# Mutating a 93-residue minibinder against a bacterial SRPBCC family protein

Target sequence: MAQVVNTIQINGSLEAIFDLVTTTRFWPQWRPATTGVGGVTERPMLPGDKIRERAVIGGKTYEGNWTVVDHTRPARVVLLMESGRIKISYSFQVSGSTTEFKRELEFHPEDFGAADPAALEKFMHAQSEQALQKLKALVEAILQAETRLEIGD

Starting binder sequence: MEEFEFISSKYKTSSDEDLKKIATALIKPHIRKIKKSFSKEEFKKLKKDEFYSIVYENMIKELKDKGYSEDLIEFINAIFEFIAFRRKRRLEE

Backbone model:
């Protein structure tokens, strides 16, 4: 079993970020590997929700089913793959004037056919960093656009 | 708007921070332009959600017509989709 952990500071409200991250119809917008979603897609996650995901990782297509196994809005949500072999944890907390978002991924490199587990871990860490950078850019752009729309520009 | 056309053609391989900056620079003046296309009486009668939809639809069409990158178009699409989602949730609360 391997674990990667990524953390980022986002200028945005804790509730907005939680809702964006946990509403799966938006996953393809910030998670580069995600090409499709099903199950509960149109609202933030609740305990026990089932989510279907299609992803492309290293040029290969993967399909999986997630269950929400831990949930405390707006602070934390944990997703467990149906196989029991992949777990994602999302954590959100106030950090000064920003929100700290943390993503933990637990997985088994052998399930991906990895000849070099350490190289796969580096790849997964870099992919997660790209997703978090995209999420940050998206959230911060959303807030600026929202402000302009609410002022009645 | 000529300035934004030049910028868009050159940001095809932009970083996420660049996408944020470009989108922000395009959205603000676009909202202003659409608002000014209504008379005061027309705008007073316009529901907020209707205004959002008009801004969104016109912006996506303009970006496609002017040949902006698909990455930028998808990014801006996500912005407007999430804003609509948040407004709907606030109304339900």
């Amino acid at each position: 079993m391997a674990q990667v952990v990524n953390t980022i500071q986002i200028n945005g409200s804790l509730e907005a970020i939680f809702d964006l991250v946990t509403t799966t119809r938006f996953w393809p917008q910030w998670r580069p590997a995600t090409t499709g979603v099903g199950g509960v897609t149109e609202r933030p996650m609740l305990p026990g929700d089932k989510i279907r995901e299609r992803a492309v990782i290293g040029g290969k297509t993967y399909e999986g089913n997630w269950t929400v196994v831990d949930h405390t809005r707006p602070a934390r949500v944990v997703l467990l793959m149906e196989s029991g072999r992949i777990k994602i944890s999302y954590s959100f907390q106030v950090s000064g004037s920003t929100t700290e978002f943390k993503r933990e991924l637990e997985f088994h490199p052998e399930d991906f056919g990895a000849a070099d587990p350490a190289a796969l871990e580096k790849f997964m860490h870099a992919q997660s960093e790209q997703a978090l950078q995209k999420l940050k850019a998206l959230v911060e752009a959303i807030l600026q656009a929202e402000t302009r729309l609410e002022i009645g520009d | 708007m000529e300035e934004f056309e030049f910028i868009s053609s050159k940001y095809k391989t932009s970083s996420d921070e660049d996408l944020k900056k470009i989108a922000t620079a395009l959205i603000k003046p676009h909202i202003r332009k659409i608002k000014k296309s209504f008379s005061k009486e027309e705008f007073k009668k316009l529901k907020k959600d209707e205004f959002y939809s008009i801004v969104y639809e016109n912006m996506i069409k303009e970006l496609k017509d002017k040949g902006y990158s698909e990455d930028l178009i998808e990014f801006i699409n996500a912005i407007f989709e999430f804003i609509a989602f948040r407004r709907k949730r606030r109304l339900e609360e």

All complexes described here are computed models, and every binding outcome is a prediction drawn from them rather than a measurement.

## A binder loop and the face of helix 4

The thing to know about K47H is that it is predicted to leave the interaction with the target about the same. Binder Lys47 sits in a loop with no lasting target contact, and histidine makes none either, which probably explains the indifference. The starting binder remains the parent sequence.

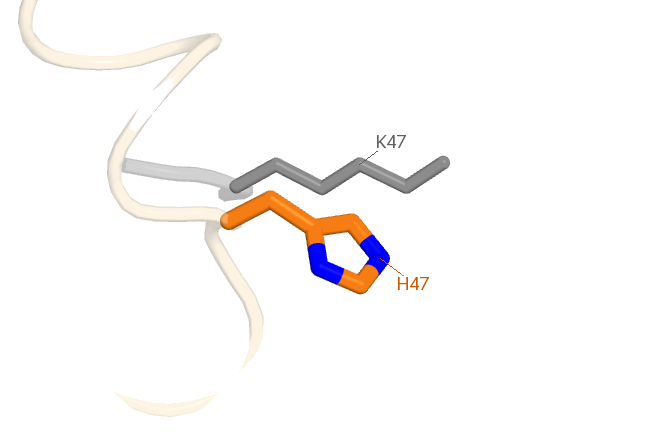
K47H, with no target residue near enough to draw; close-ups show the old side chain in gray, the new one in orange and target residues in blue. These views use one predicted model apiece and draw its polar contacts as dashes; the description keeps to bonds found in a majority of the models.

F43K/F75R/I83L in the binder — predicted to weaken binding to the target. In helix 4, Phe75 lies against target Lys134, Ala137, Leu138 and Ala141, whereas arginine loses this packing and brings a like charge near Lys134. Leu83 keeps target Glu146 but exchanges Ala145 and Leu149 for Ile142. In helix 2, Lys43 reaches target Ile151, where Phe43 had no regular partner.

The binder shifts, gaining backbone hydrogen bonds to target Thr35 and Val37 but losing the bond from its Thr24 to target Gln144. Arginine looks ill suited to a largely nonpolar patch, though this mutant cannot separate the three effects. It is dropped.

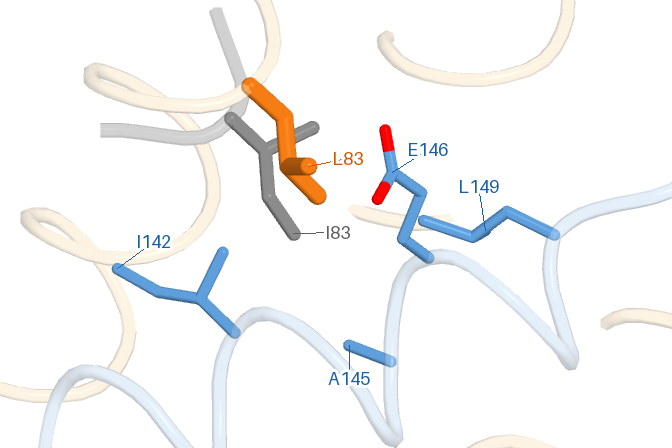
I83L with target Ile142, Ala145, Glu146 and Leu149.

Model output for F82I: essentially unaltered binding to the target. Phe82, in binder helix 4, nestles among target Asp19, Leu20, Phe26 and Ile142. Isoleucine retains the three hydrophobic partners and trades Asp19 for Leu138. The binder moves and its Glu81 loses a salt bridge to target Arg25, while Ile83 and Phe85 find new contacts. An aromatic ring seems dispensable here if a suitable nonpolar shape replaces it, but with no gain the parent sequence stands.

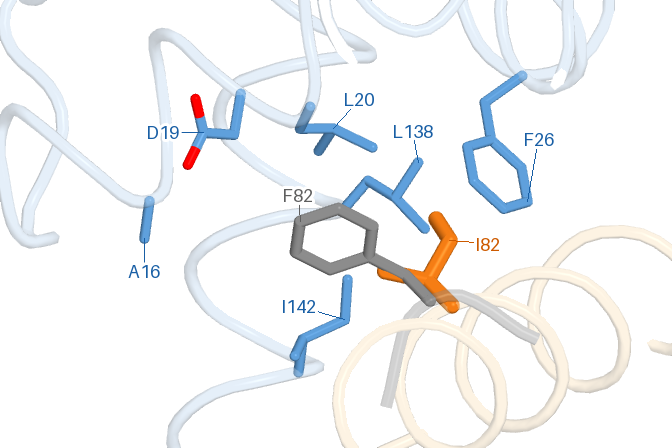
F82I with target Ala16, Asp19, Leu20, Phe26, Leu138 and Ile142.

The thing to know about R86I is that it is expected to weaken the interaction greatly. One turn further along helix 4, binder Arg86 rests on target Ala16 and forms a salt bridge with Glu146. Isoleucine does neither and touches target Leu20 instead. Binder Arg90 takes up a bridge to Glu146, evidently without making good the loss. The site appears to need both reach and positive charge at position 86, and arginine stays.

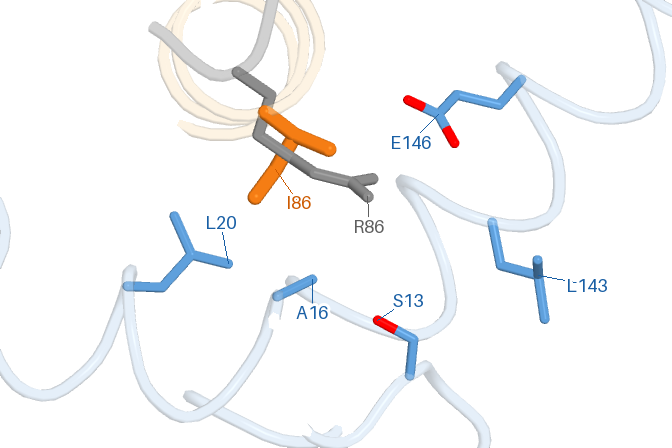
R86I with target Ser13, Ala16, Leu20, Leu143 and Glu146.

F80H/F85L/R90K, all in binder helix 4 — computed to weaken binding. Phe85 spreads across target Thr23, Phe26, Arg43 and Pro44, and leucine holds only Thr23. His80 gives up the faint touch that Phe80 makes on target Leu149, and position 90 has no persistent contact as arginine or lysine. Losing the broad ring at 85 is the likeliest cause, though it is not isolated. None of the three is kept.

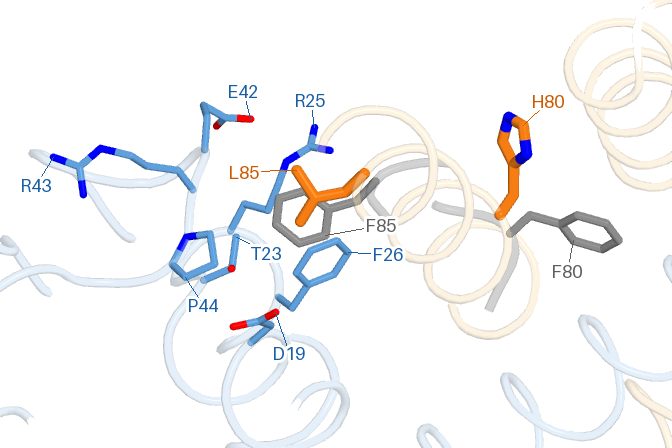
F85L and F80H, with target residues including Thr23, Phe26, Arg43 and Pro44.

Model output for E81Q/I83V/R86V: severely impaired binding. Two salt bridges leave helix 4 together. Neutral Gln81 only grazes target Arg25, the partner of Glu81, and short Val86 scarcely reaches target Glu146. Val83 keeps target Glu146 and Leu149 but loses Ala145. The result agrees with R86I, so losing Arg86 may account for much of it, leaving the cost of the other two mutations unknown. The parent sequence is unchanged.

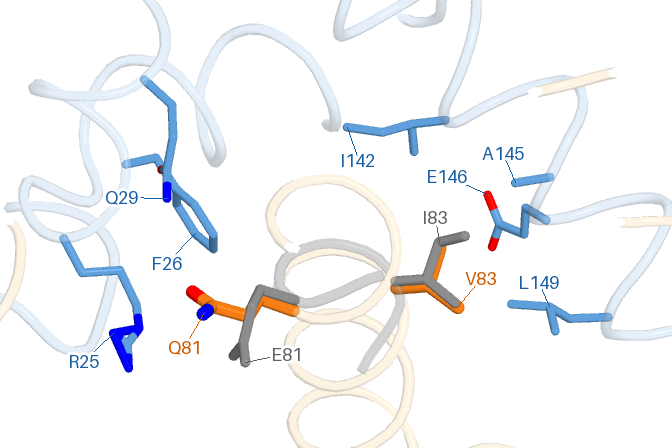
I83V and E81Q with target Arg25, Phe26, Gln29, Ile142, Ala145, Glu146 and Leu149.

## Helix 1 along the target's C-terminal helix

The thing to know about I31Y is that it weakens the modelled interaction. Ile31, in binder helix 1, leans on target Arg148 and Leu149. Tyrosine keeps only Leu149, and binder Ile83 also slips off that leucine. A compact branched side chain may fit this end of the target helix better than a long, flat ring, so isoleucine is retained.

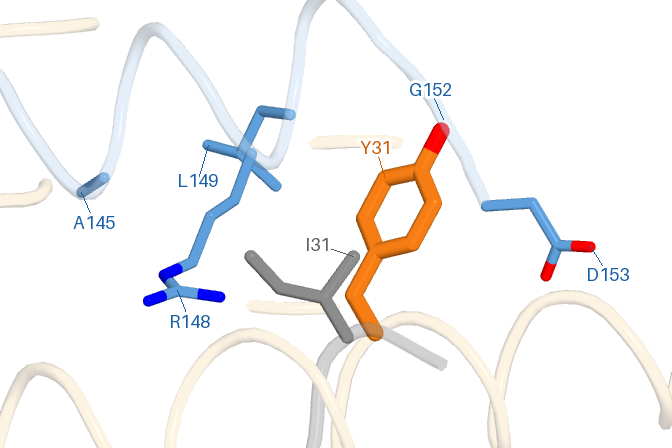
I31Y with target Ala145, Arg148, Leu149, Gly152 and Asp153.

D16Q/K20V/F51V in the binder — predicted to weaken binding sharply. In helix 1, Gln16 keeps the contacts of Asp16 with target Gln133 and Lys134 and adds Ala137, but offers no negative charge beside that lysine. Val20 still covers target Ala137 and Ala141, yet cannot replace the salt bridge from Lys20 to target Glu140. In helix 3, Val51 loses the marginal contact of Phe51 with target Leu149. Lost charge pairing is a plausible explanation, although no single mutation can be blamed. All three are discarded.

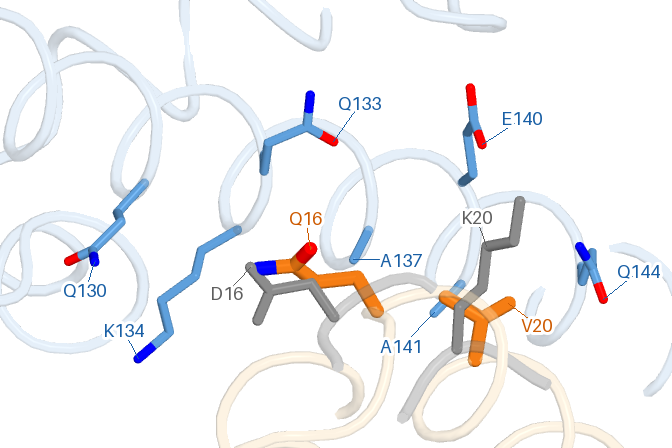
D16Q and K20V, with target residues including Gln133, Lys134, Ala137, Glu140 and Ala141.

## Hydrophobic patches beneath helix 4

Model output for F82H: greatly impaired binding. Of the four target partners of binder Phe82, histidine keeps just Phe26, leaving Asp19, Leu20 and Ile142. The binder settles differently, and its Phe85 comes away from target Arg43 and Pro44. Since isoleucine is tolerated, the trouble is probably the polarity of the imidazole ring in a hydrophobic pocket. Phe82 remains.

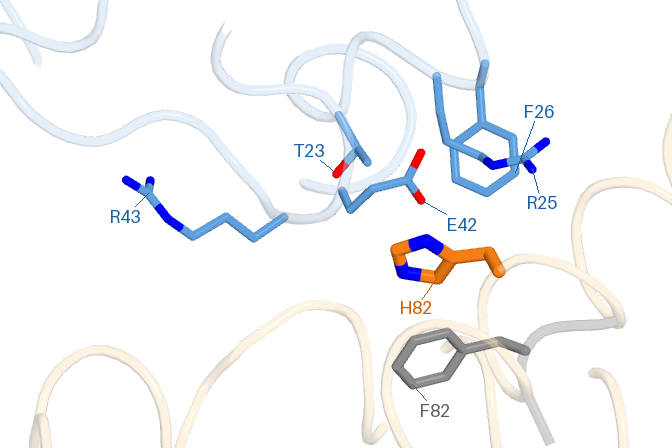
F82H, with the old binder laid onto the new pose, beside target Thr23, Arg25, Phe26, Glu42 and Arg43.

The thing to know about D16V/K20M/F82L is that it is predicted to weaken the interaction substantially. Binder Leu82 still meets target Leu20, Phe26 and Ile142, much as isoleucine does. Helix 1 changes more: Val16 moves from target Gln133 and Lys134 to Ala137 and Leu138, and Met20 lies on target Ala141 and Ala145 with no bridge to Glu140. As the binder shifts, its Thr24 loses target Gln144.

This mutant is also set aside. Its resemblance to D16Q/K20V/F51V suggests that the charges at 16 and 20 matter, though a cost from Leu82 cannot be excluded.

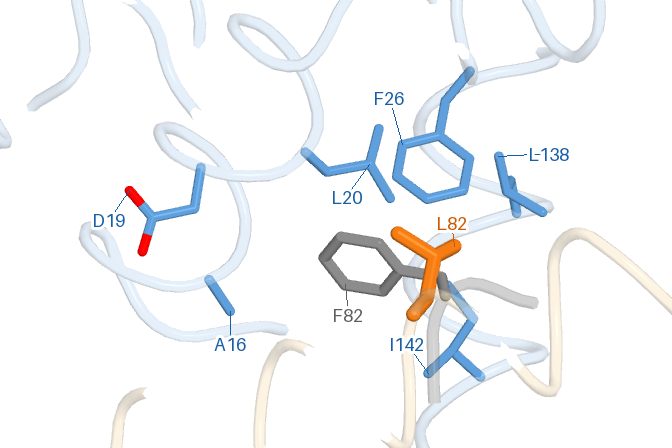
F82L with target Ala16, Asp19, Leu20, Phe26, Leu138 and Ile142.

I83L in the binder, this time alone — expected to weaken binding. As before, leucine keeps target Glu146 and swaps Ala145 and Leu149 for Ile142, and binder Thr24 again loses its hydrogen bond to target Gln144. A new bridge from binder Arg90 to target Glu146 does not compensate. The two side chains are isomers, so shape is the likely issue, with isoleucine seating better against Ala145. Ile83 stays.

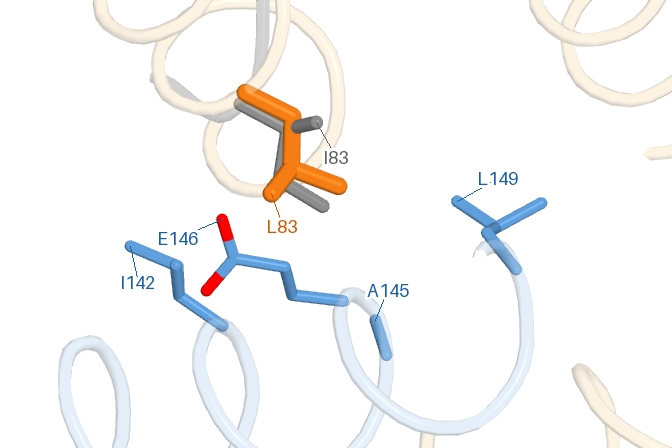
I83L with target Ile142, Ala145, Glu146 and Leu149.

Model output for F43E/F85Y/R90Y: impaired binding. Binder Tyr85 keeps target Pro44 but loses Thr23, Phe26 and Arg43. Glu43 merely brushes target Gly152, and Tyr90, like the arginine it replaces, has no firm contact. Leucine and tyrosine at 85 both cover less of the target, which hints that the patch suits a plain phenyl ring, but each comes with other mutations. The parent sequence carries on.

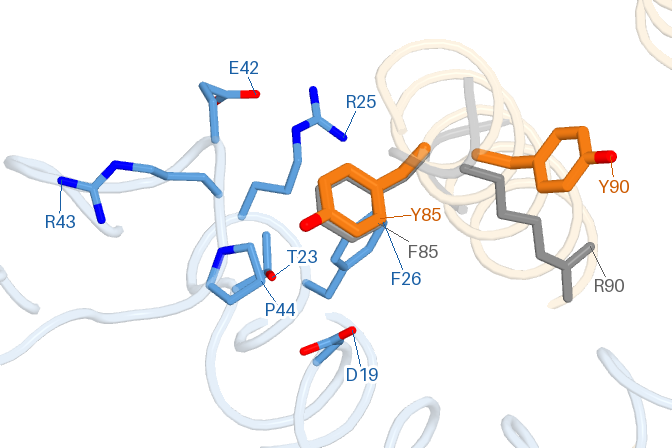
F85Y and R90Y, with target residues including Thr23, Phe26, Arg43 and Pro44.

## The margins of the interface and the start of helix 4

The thing to know about P29N is that it is predicted to strengthen the interaction. The contacts do not explain this: binder position 29 has no stable target contact before or after, and binder Tyr52 and Ile83 actually lose their packing on target Leu149. Proline lacks a backbone amide hydrogen and tends to kink a helix, so its removal may let helix 1 settle more favorably. This mutant becomes the parent sequence.

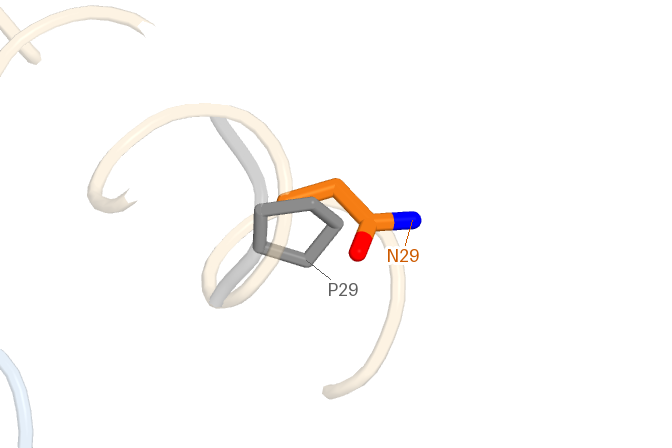
P29N, with no target residue near enough to draw.

H30G/Y52M/E81D, added to the P29N binder — computed to strengthen binding further. The shorter Asp81 preserves the salt bridge to target Arg25 and also packs against Phe26. In helix 3, flexible Met52 sits on target Leu149, which Tyr52 only skims in the parent sequence. Position 30, in helix 1, stays clear of the target as either residue. Binder Phe82 also gains target Ala16, while Ala78 loses target Leu138. Closer fit at 52 and 81 could explain the gain, but the credit belongs to the set, and all three mutations enter the parent sequence.

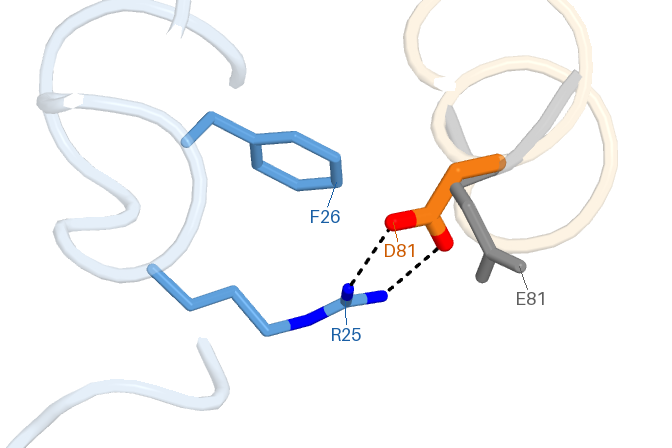
E81D with target Arg25 and Phe26.

Model output for F75R on this four-mutation parent sequence: severely impaired binding. Binder position 75 again loses its packing on target Lys134, Ala137, Leu138 and Ala141, and places a positive charge near Lys134. The binder shifts, and its Lys20 loses the bridge to target Glu140. Tested alone, the mutation supports the inference that this patch needs hydrophobic cover and repels a cation. It is not carried forward.

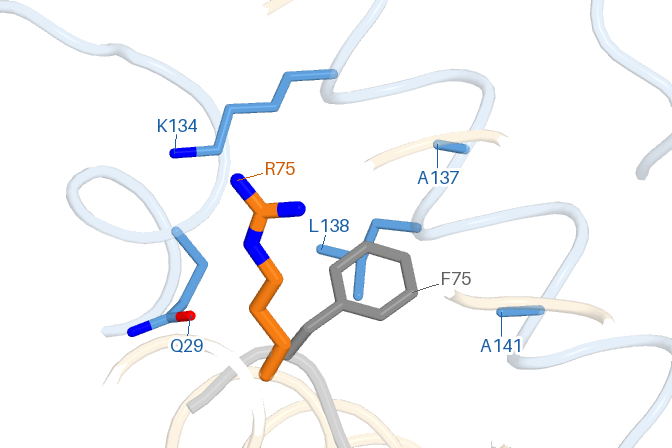
F75R with target Gln29, Lys134, Ala137, Leu138 and Ala141.

## The whole interface

The best design overall is P29N/H30G/Y52M/E81D, which is predicted to bind better than the starting binder and has a confidently modelled interface.

Final binder sequence: MEEFEFISSKYKTSSDEDLKKIATALIKNGIRKIKKSFSKEEFKKLKKDEFMSIVYENMIKELKDKGYSEDLIEFINAIFDFIAFRRKRRLEE

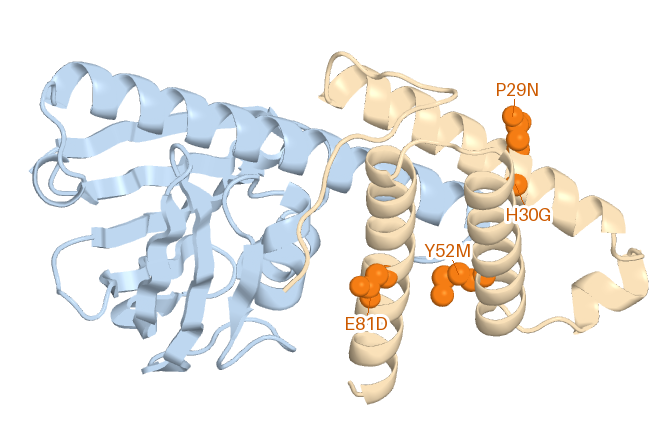
The final complex, with the target in pale blue, the binder in pale orange and side chains that differ from the start as orange spheres.

The predictions favor a hydrophobic face on binder helix 4: Phe75 over target Ala137, Leu138 and Ala141; phenylalanine or isoleucine at 82 among target Leu20, Phe26 and Ile142; Ile83 against target Ala145; and probably Phe85 across target Thr23, Phe26 and Pro44. Binder Ile31, and perhaps Met52, suit the surface around target Leu149.

Around this core they favor complementary charges, most clearly binder Arg86 opposite target Glu146. Support for binder Lys20 with target Glu140, Asp16 near target Lys134 and Asp81 with target Arg25 comes only from combined mutations. The models argue against arginine at binder position 75, histidine at 82, leucine at 83, tyrosine at 31 and short nonpolar residues at 86. Away from the contact surface, they prefer asparagine to proline at position 29 of helix 1.